Reading a minibinder interface on an Ig-like domain

The target is a bacterial Ig-like domain-containing protein from Romboutsia weinsteinii, possibly just one domain of it. The binder is a helical minibinder of 92 residues.

Target sequence: MYISEKSYLLGDKKITINIKNNTSEELYYGEAYEIEYLKNNIWYEVPFTDDASFTDIGIILGPNKTNTHEISLDNININLKKGKYRIIKQVGDAMLAAEFKLK

Starting binder sequence: SRRKRKMRKLVKQVKEILENNGVKLKELMSEKQLEKYVRSYVGAYAIEESRKEQEEALEKMVKEKFGKYVSEKAIKKIAKQLLEVVENYMNN

The target's site spans strand residues E34, Y37, K39, I42, Y44 and E45, and loop residues V46, P47, T49, D50, D51, N77, I78, N79 and K81. All structures and binding effects here are inferred by computation rather than observed. Each mutant is made from the reference, the best design so far, and compared with it. Mutations always refer to the binder.

Problem: M90, on the binder's fourth helix, rests against target Y44. Is M90L predicted to be favourable or unfavourable for binding?

Solution: Neither; it looks neutral, and the reference stays. Leucine only grazes Y44, while binder E48 gains a hydrogen bond to target N79. A close fit at position 90 seems dispensable.

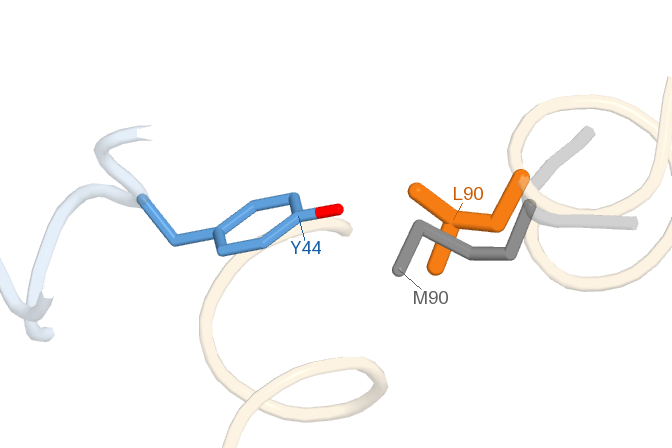
M90L beside target Y44, with the old side chain gray, the new one orange and target residues blue. Throughout, dashed lines are the polar contacts of just the one model drawn; a bond that most other predictions lack is treated as absent in the text.

Problem: K60, on the binder's third helix, lightly brushes target N77. Does K60E strengthen binding in the model?

Solution: No, predicted binding gets weaker. Glutamate finds no steady partner, and binder E64 now lies near the like charge of target D51. Swapping a positive charge for a negative one probably suits this acidic neighbourhood poorly.

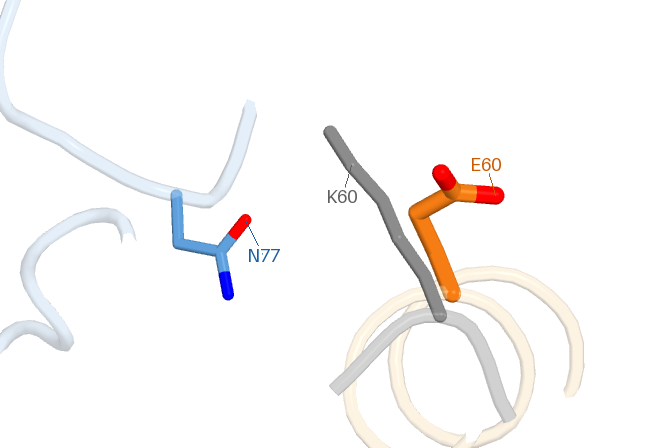
K60E with target N77.

Problem: Binder E64, also on the third helix, lies against target D50 and hydrogen-bonds to its backbone and to target N77. If the reference acquires E64N, which way would binding move?

Solution: Probably nowhere; the prediction stays flat. Asparagine still touches D50 but loses the hydrogen bonds, while binder K65 gains a backbone hydrogen bond with D50. The glutamate's bonds appear replaceable.

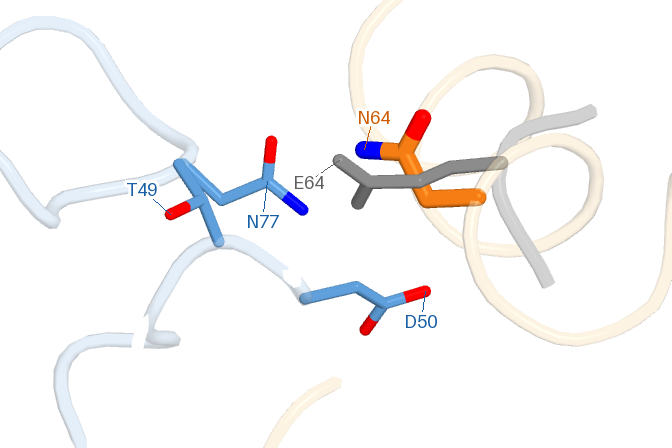
E64N with target T49, D50 and N77.

Problem: K36, on the binder's second helix, forms salt bridges with target E34 and E45. Would you expect K36E to make the binder stick better?

Solution: No, it makes predicted binding worse. The bridges vanish and the new glutamate hardly reaches E45. Repulsion from the target's acidic side chains is a likely cause.

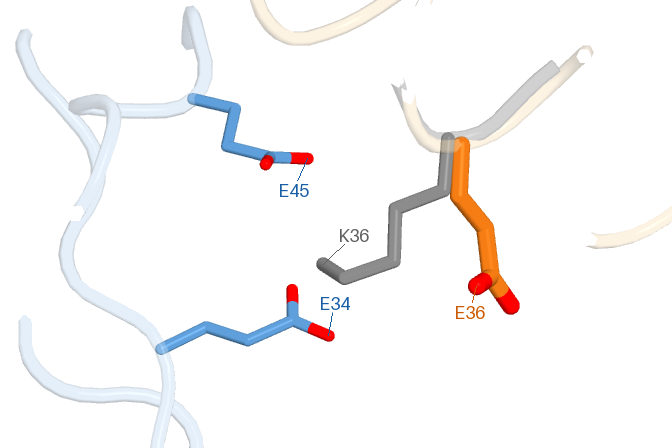
K36E with target E34 and E45.

Problem: Binder V42 and A46, on the second helix, both lean on target Y44, and A46 makes a backbone hydrogen bond to target K39. Binder A57, on the third helix, grazes target I78. Is V42L+A46R+A57W predicted to be favourable or unfavourable?

Solution: Strongly unfavourable. The model can no longer place the binder with confidence. Each mutation adds bulk at the interface, so crowding is plausible, but the blame cannot be divided among them.

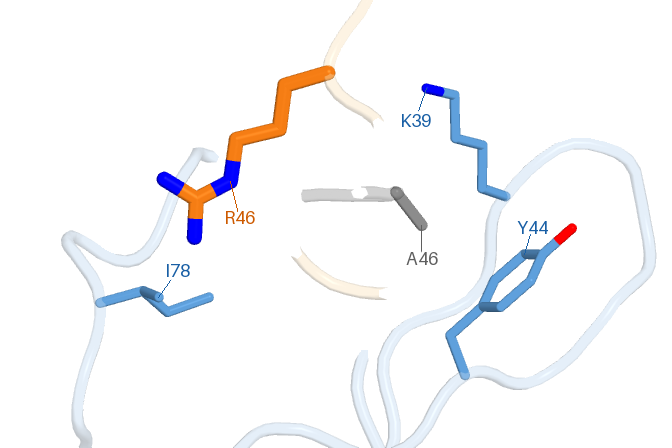
A46R, overlaid on the earlier design's pose, with target K39, Y44 and I78.

Problem: Binder E48, in the loop after the second helix, forms a salt bridge with target K81. Does E48W strengthen computed binding?

Solution: No, predicted binding weakens. Tryptophan settles against target N79. Meanwhile binder E49 takes over the bridge to K81, binder I47 touches K81, and binder K60 hydrogen-bonds to the backbone of target N77. These added contacts do not explain the decline; the large ring may simply fit this loop awkwardly.

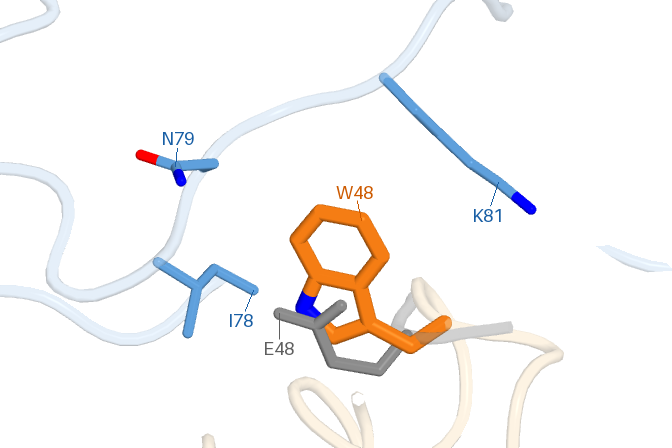
E48W with target I78, N79 and K81.

Problem: Binder E64 contacts target D50 and hydrogen-bonds to its backbone and to target N77. Suppose the reference acquires E64F: in which direction would binding go?

Solution: It most likely stays level. Phenylalanine lies across target T49 and D50, its position's hydrogen bonds are gone, and binder K65 loses its salt bridge to D50. Since both a small amide and an aromatic ring are tolerated, position 64 looks permissive.

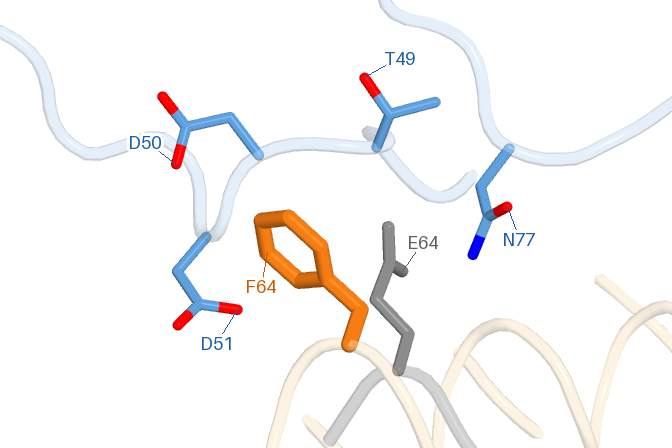
E64F with target T49, D50, D51 and N77.

Problem: Binder A46 sits against target Y44, with a backbone hydrogen bond to target K39. In your view, does A46W alone help the binder stick?

Solution: No, it makes predicted binding far worse, and no reliable arrangement of the complex emerges. Alanine offers only a methyl group, and where the backbone comes this close to the target there is probably no room for tryptophan.

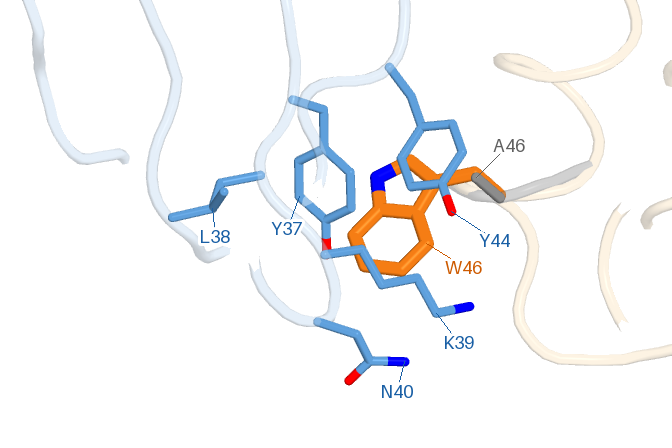
A46W, overlaid on the earlier design's pose, with target Y37, L38, K39, N40 and Y44.

Problem: I47, at the end of the binder's second helix, nestles among target Y37, V46 and I78. Should I47K be favourable or unfavourable?

Solution: Very unfavourable, by prediction, with the binder's placement now uncertain. Those target residues form a hydrophobic patch. Lysine would bring a charge that is costly to strip of water, which likely undoes an important anchor.

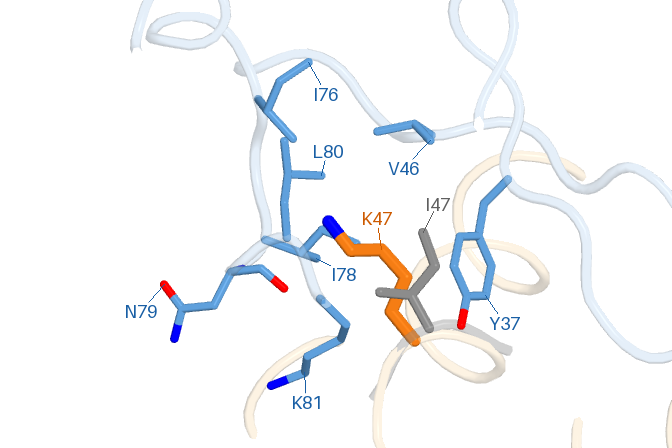
I47K, overlaid on the earlier design's pose, with target Y37, V46, I76, I78, N79, L80 and K81.

Problem: Binder K4, on the first helix, and Y41, on the second, have no steady target contact, while binder E48 bridges to target K81. Does K4R+Y41I+E48I strengthen binding in the model?

Solution: Yes, it strengthens predicted binding, and this mutant becomes the reference. R4 and I41 still make no lasting contact. I48 rests on target I78, and binder E49 picks up the K81 salt bridge, though binder E64 loses its hydrogen bond to the backbone of target D50. Extending the hydrophobic contact while preserving the charge pair is a plausible explanation, but no mutation is tested alone, and the other two could act through the binder's fold.

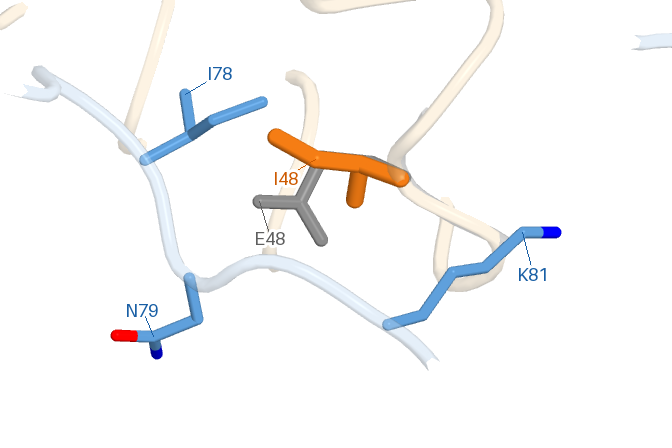
E48I with target I78, N79 and K81.

Problem: In the new reference, binder A46 still meets target Y44 and K39. If it acquires A46V, which way would binding move?

Solution: Predicted binding stays about flat, but the binder adopts a different pose. Valine now touches target T23 and makes a backbone-to-backbone hydrogen bond with target N22, away from the original site. The tie is thus no evidence that valine fits beside Y44; even this modest enlargement may be too much there. The reference is kept.

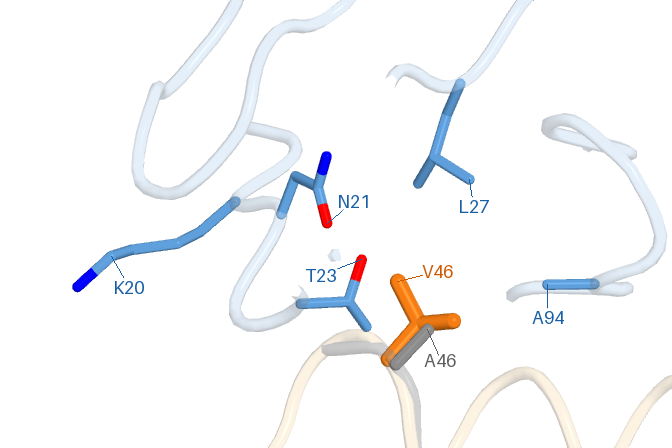
A46V, with the old binder overlaid on the new pose, near target K20, N21, T23, L27 and A94.

Problem: Binder A46 lies against target Y44, loop residue E49 of the binder touches and bridges to target K81, and binder K60 hydrogen-bonds to target N77. Would A46W+E49D+K60N be expected to make the binder stick better?

Solution: No, computed binding is much worse, and the complex has no trustworthy pose. A46W does this by itself in the starting design, so it may be sufficient here, and we learn little about its companions.

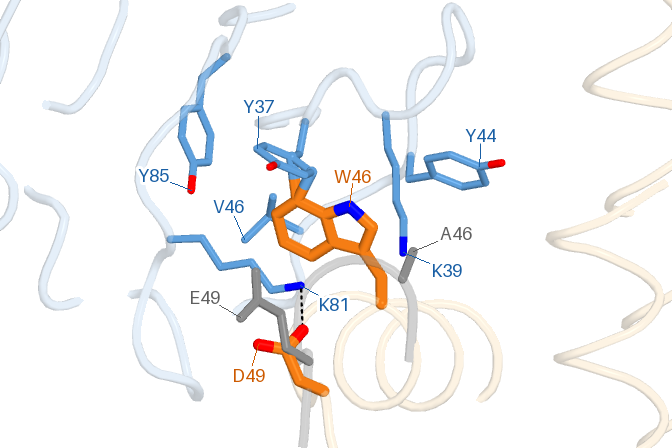
A46W and E49D with target Y37, K39, Y44, V46, K81 and Y85.

Problem: Binder I47 fills the patch formed by target Y37, V46 and I78. Is I47F predicted to be favourable or unfavourable?

Solution: Unfavourable. Phenylalanine keeps Y37 and I78, reaches target N79, L80, K81 and Y85, and makes a backbone hydrogen bond to K81. Binder S40 also hydrogen-bonds to target E45, and binder E64 to the backbone of target D50. However, the ring leaves V46, binder I48 loses target I78, and binder E49 fits less closely against K81. The larger side chain seems to disturb its neighbours, so shape matters here as well as hydrophobicity.

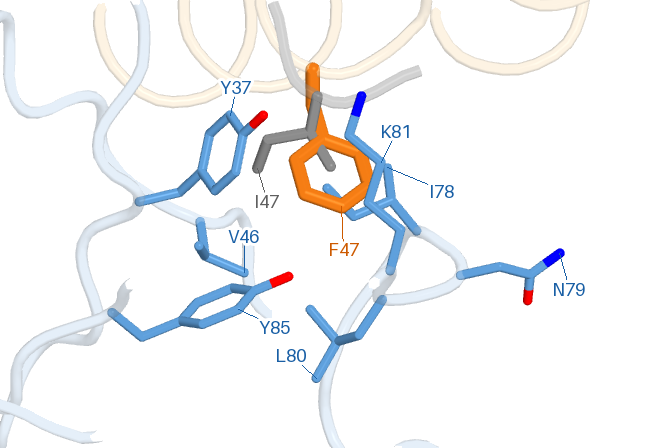
I47F with target Y37, V46, I78, N79, L80, K81 and Y85.

Problem: Binder G43, on the second helix, skims target Y44, E45 and P47. Binder E49 pairs with target K81, and binder M61, on the third helix, rests on target P47. Does G43T+E49V+M61I strengthen modelled binding?

Solution: No, predicted binding gets far weaker, without a dependable pose. Threonine may crowd the space glycine leaves open, valine cannot form a salt bridge, and isoleucine is less pliable than methionine. Any of these could contribute.

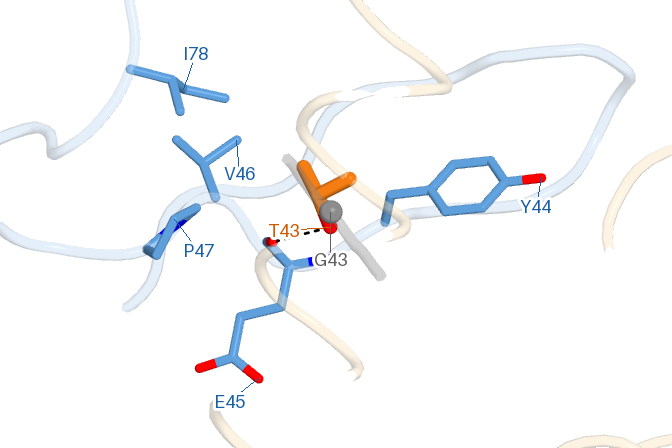
G43T with target Y44, E45, V46, P47 and I78.

Problem: Binder A46 and M90 both touch target Y44, and binder I48 touches target I78. Were the reference to acquire A46V+I48N+M90Q, where would binding go?

Solution: Sharply downward, most likely, as the model cannot settle on a placement. Valine alone already shifts the pose, and the other mutations make hydrophobic contact positions polar. Their separate effects are unknown.

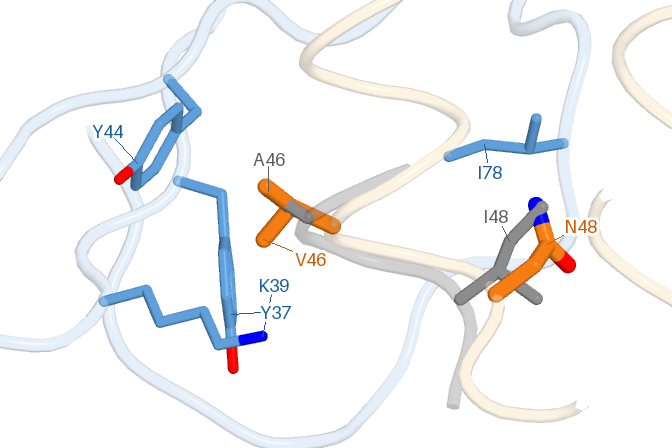
A46V and I48N, overlaid on the earlier design's pose, with target Y37, K39, Y44 and I78.

Problem: On the binder's second helix, R39 grazes target E45, S40 lies against target P47, and A46 meets target Y44 and K39. Do you expect R39N+S40E+A46D to help the binder stick?

Solution: No, it makes predicted binding much worse, leaving the pose unresolved. The helix becomes more negative near target E45, and charged side chains replace small ones at close contacts. Both are plausible costs, though neither is isolated.

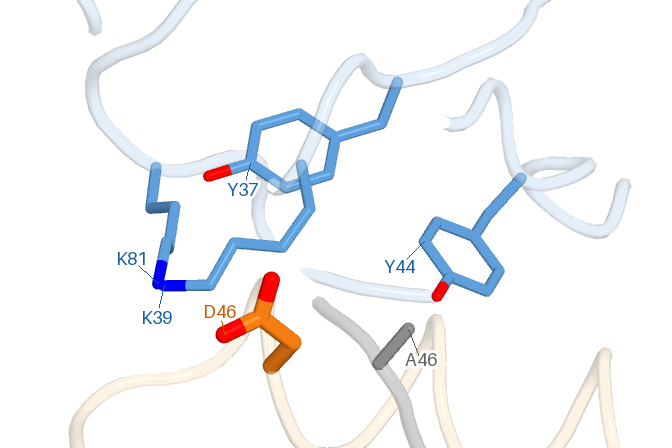
A46D with target Y37, K39, Y44 and K81.

Problem: Binder K36 bridges to target E34 and E45 and also lies along E45. Is K36L likely to be favourable or unfavourable?

Solution: Neither; the prediction looks neutral, and lysine stays. Leucine gives up the bridges and only brushes E45. Set beside K36E, this suggests that avoiding a negative charge matters more than making these salt bridges, perhaps because ion pairs exposed to water are often worth little.

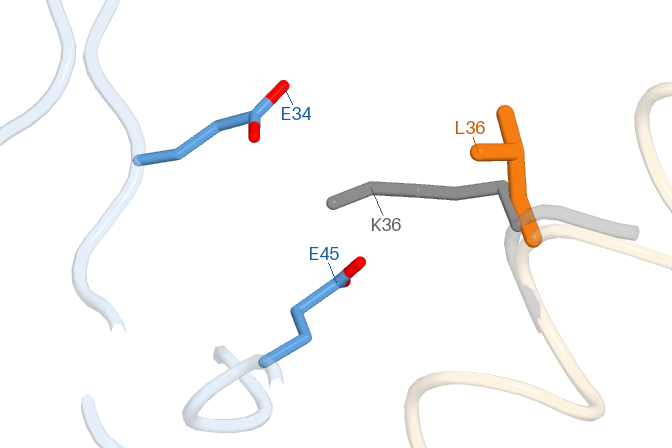
K36L with target E34 and E45.

Problem: Binder S40 presses against target P47. Does S40G strengthen binding in the model?

Solution: Yes, predicted binding strengthens, and this mutant becomes the reference. Glycine makes only faint contact with target E45 and P47, but binder R39 now lies against E45, binder K60 hydrogen-bonds to the backbone of target N77, and binder M61 reaches N77. Removing the side chain probably lets the helices settle closer, outweighing glycine's usual cost to helix stability.

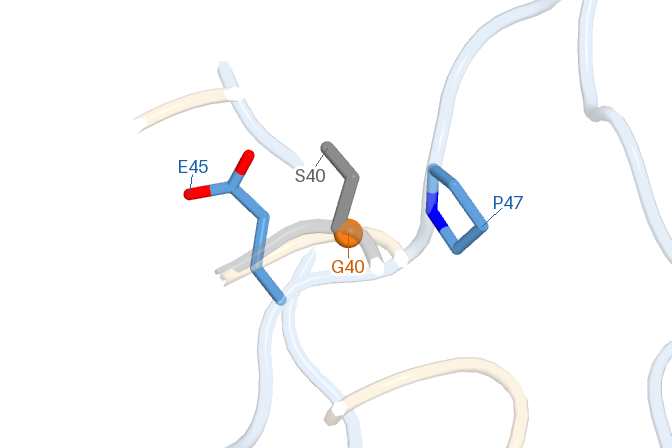
S40G with target E45 and P47.

Problem: Binder E49 lies against target K81 and forms a salt bridge with it. If the reference acquires E49Y, which way would binding move?

Solution: Downward, most likely, so the reference stays. Tyrosine merely skims target Y37, K39 and K81. It apparently gives up the charge pairing without finding a snug surface in return.

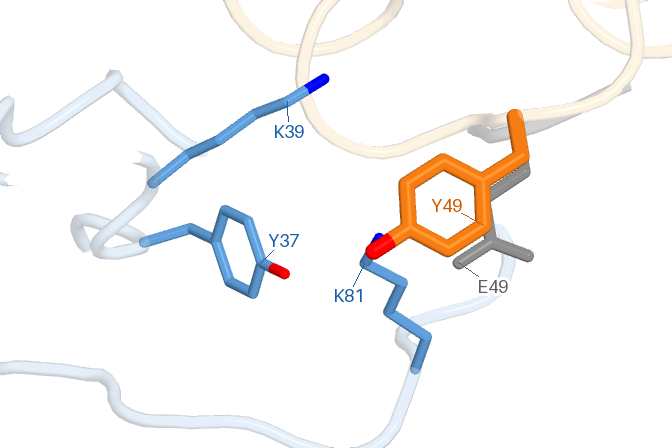
E49Y with target Y37, K39 and K81.

The best design overall is the starting binder with K4R+S40G+Y41I+E48I. It is predicted to bind far better than the start, and its interface is modelled with confidence.

Final binder sequence: SRRRRKMRKLVKQVKEILENNGVKLKELMSEKQLEKYVRGIVGAYAIIESRKEQEEALEKMVKEKFGKYVSEKAIKKIAKQLLEVVENYMNN

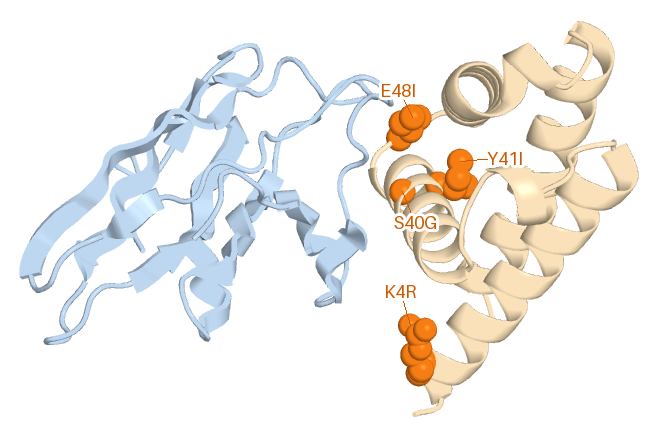
The whole final complex, with the target pale blue, the binder pale orange and side chains that differ from the start as orange spheres.

What does this target want from a binder? The predictions favour a closely fitting second helix with small residues facing the target: glycine at binder position 40, near target P47, and alanine at 46, against target Y44 and K39. Binder G43 may serve similarly, though it is never changed alone. Isoleucine at 47 anchors the binder on target Y37, V46 and I78, preferred over both lysine and phenylalanine. The favoured loop has isoleucine at 48 on target I78, a choice tested only in combination, and glutamate at 49 paired with target K81.

Around this core, the final model has binder V42 and M90 on target Y44, binder M61 on target P47 and N77, and binder R3 on target I42. Binder K36, R39 and K65 meet the target's acidic E34, E45 and D50, while binder K60 hydrogen-bonds to target N77. Positions 64 and 90 tolerate the single substitutions tried, and 36 accepts leucine. The predictions argue against negative charge at 36 or 60, anything larger than alanine at 46, and aromatic rings at 47, 48 or 49, even where a ring adds contacts.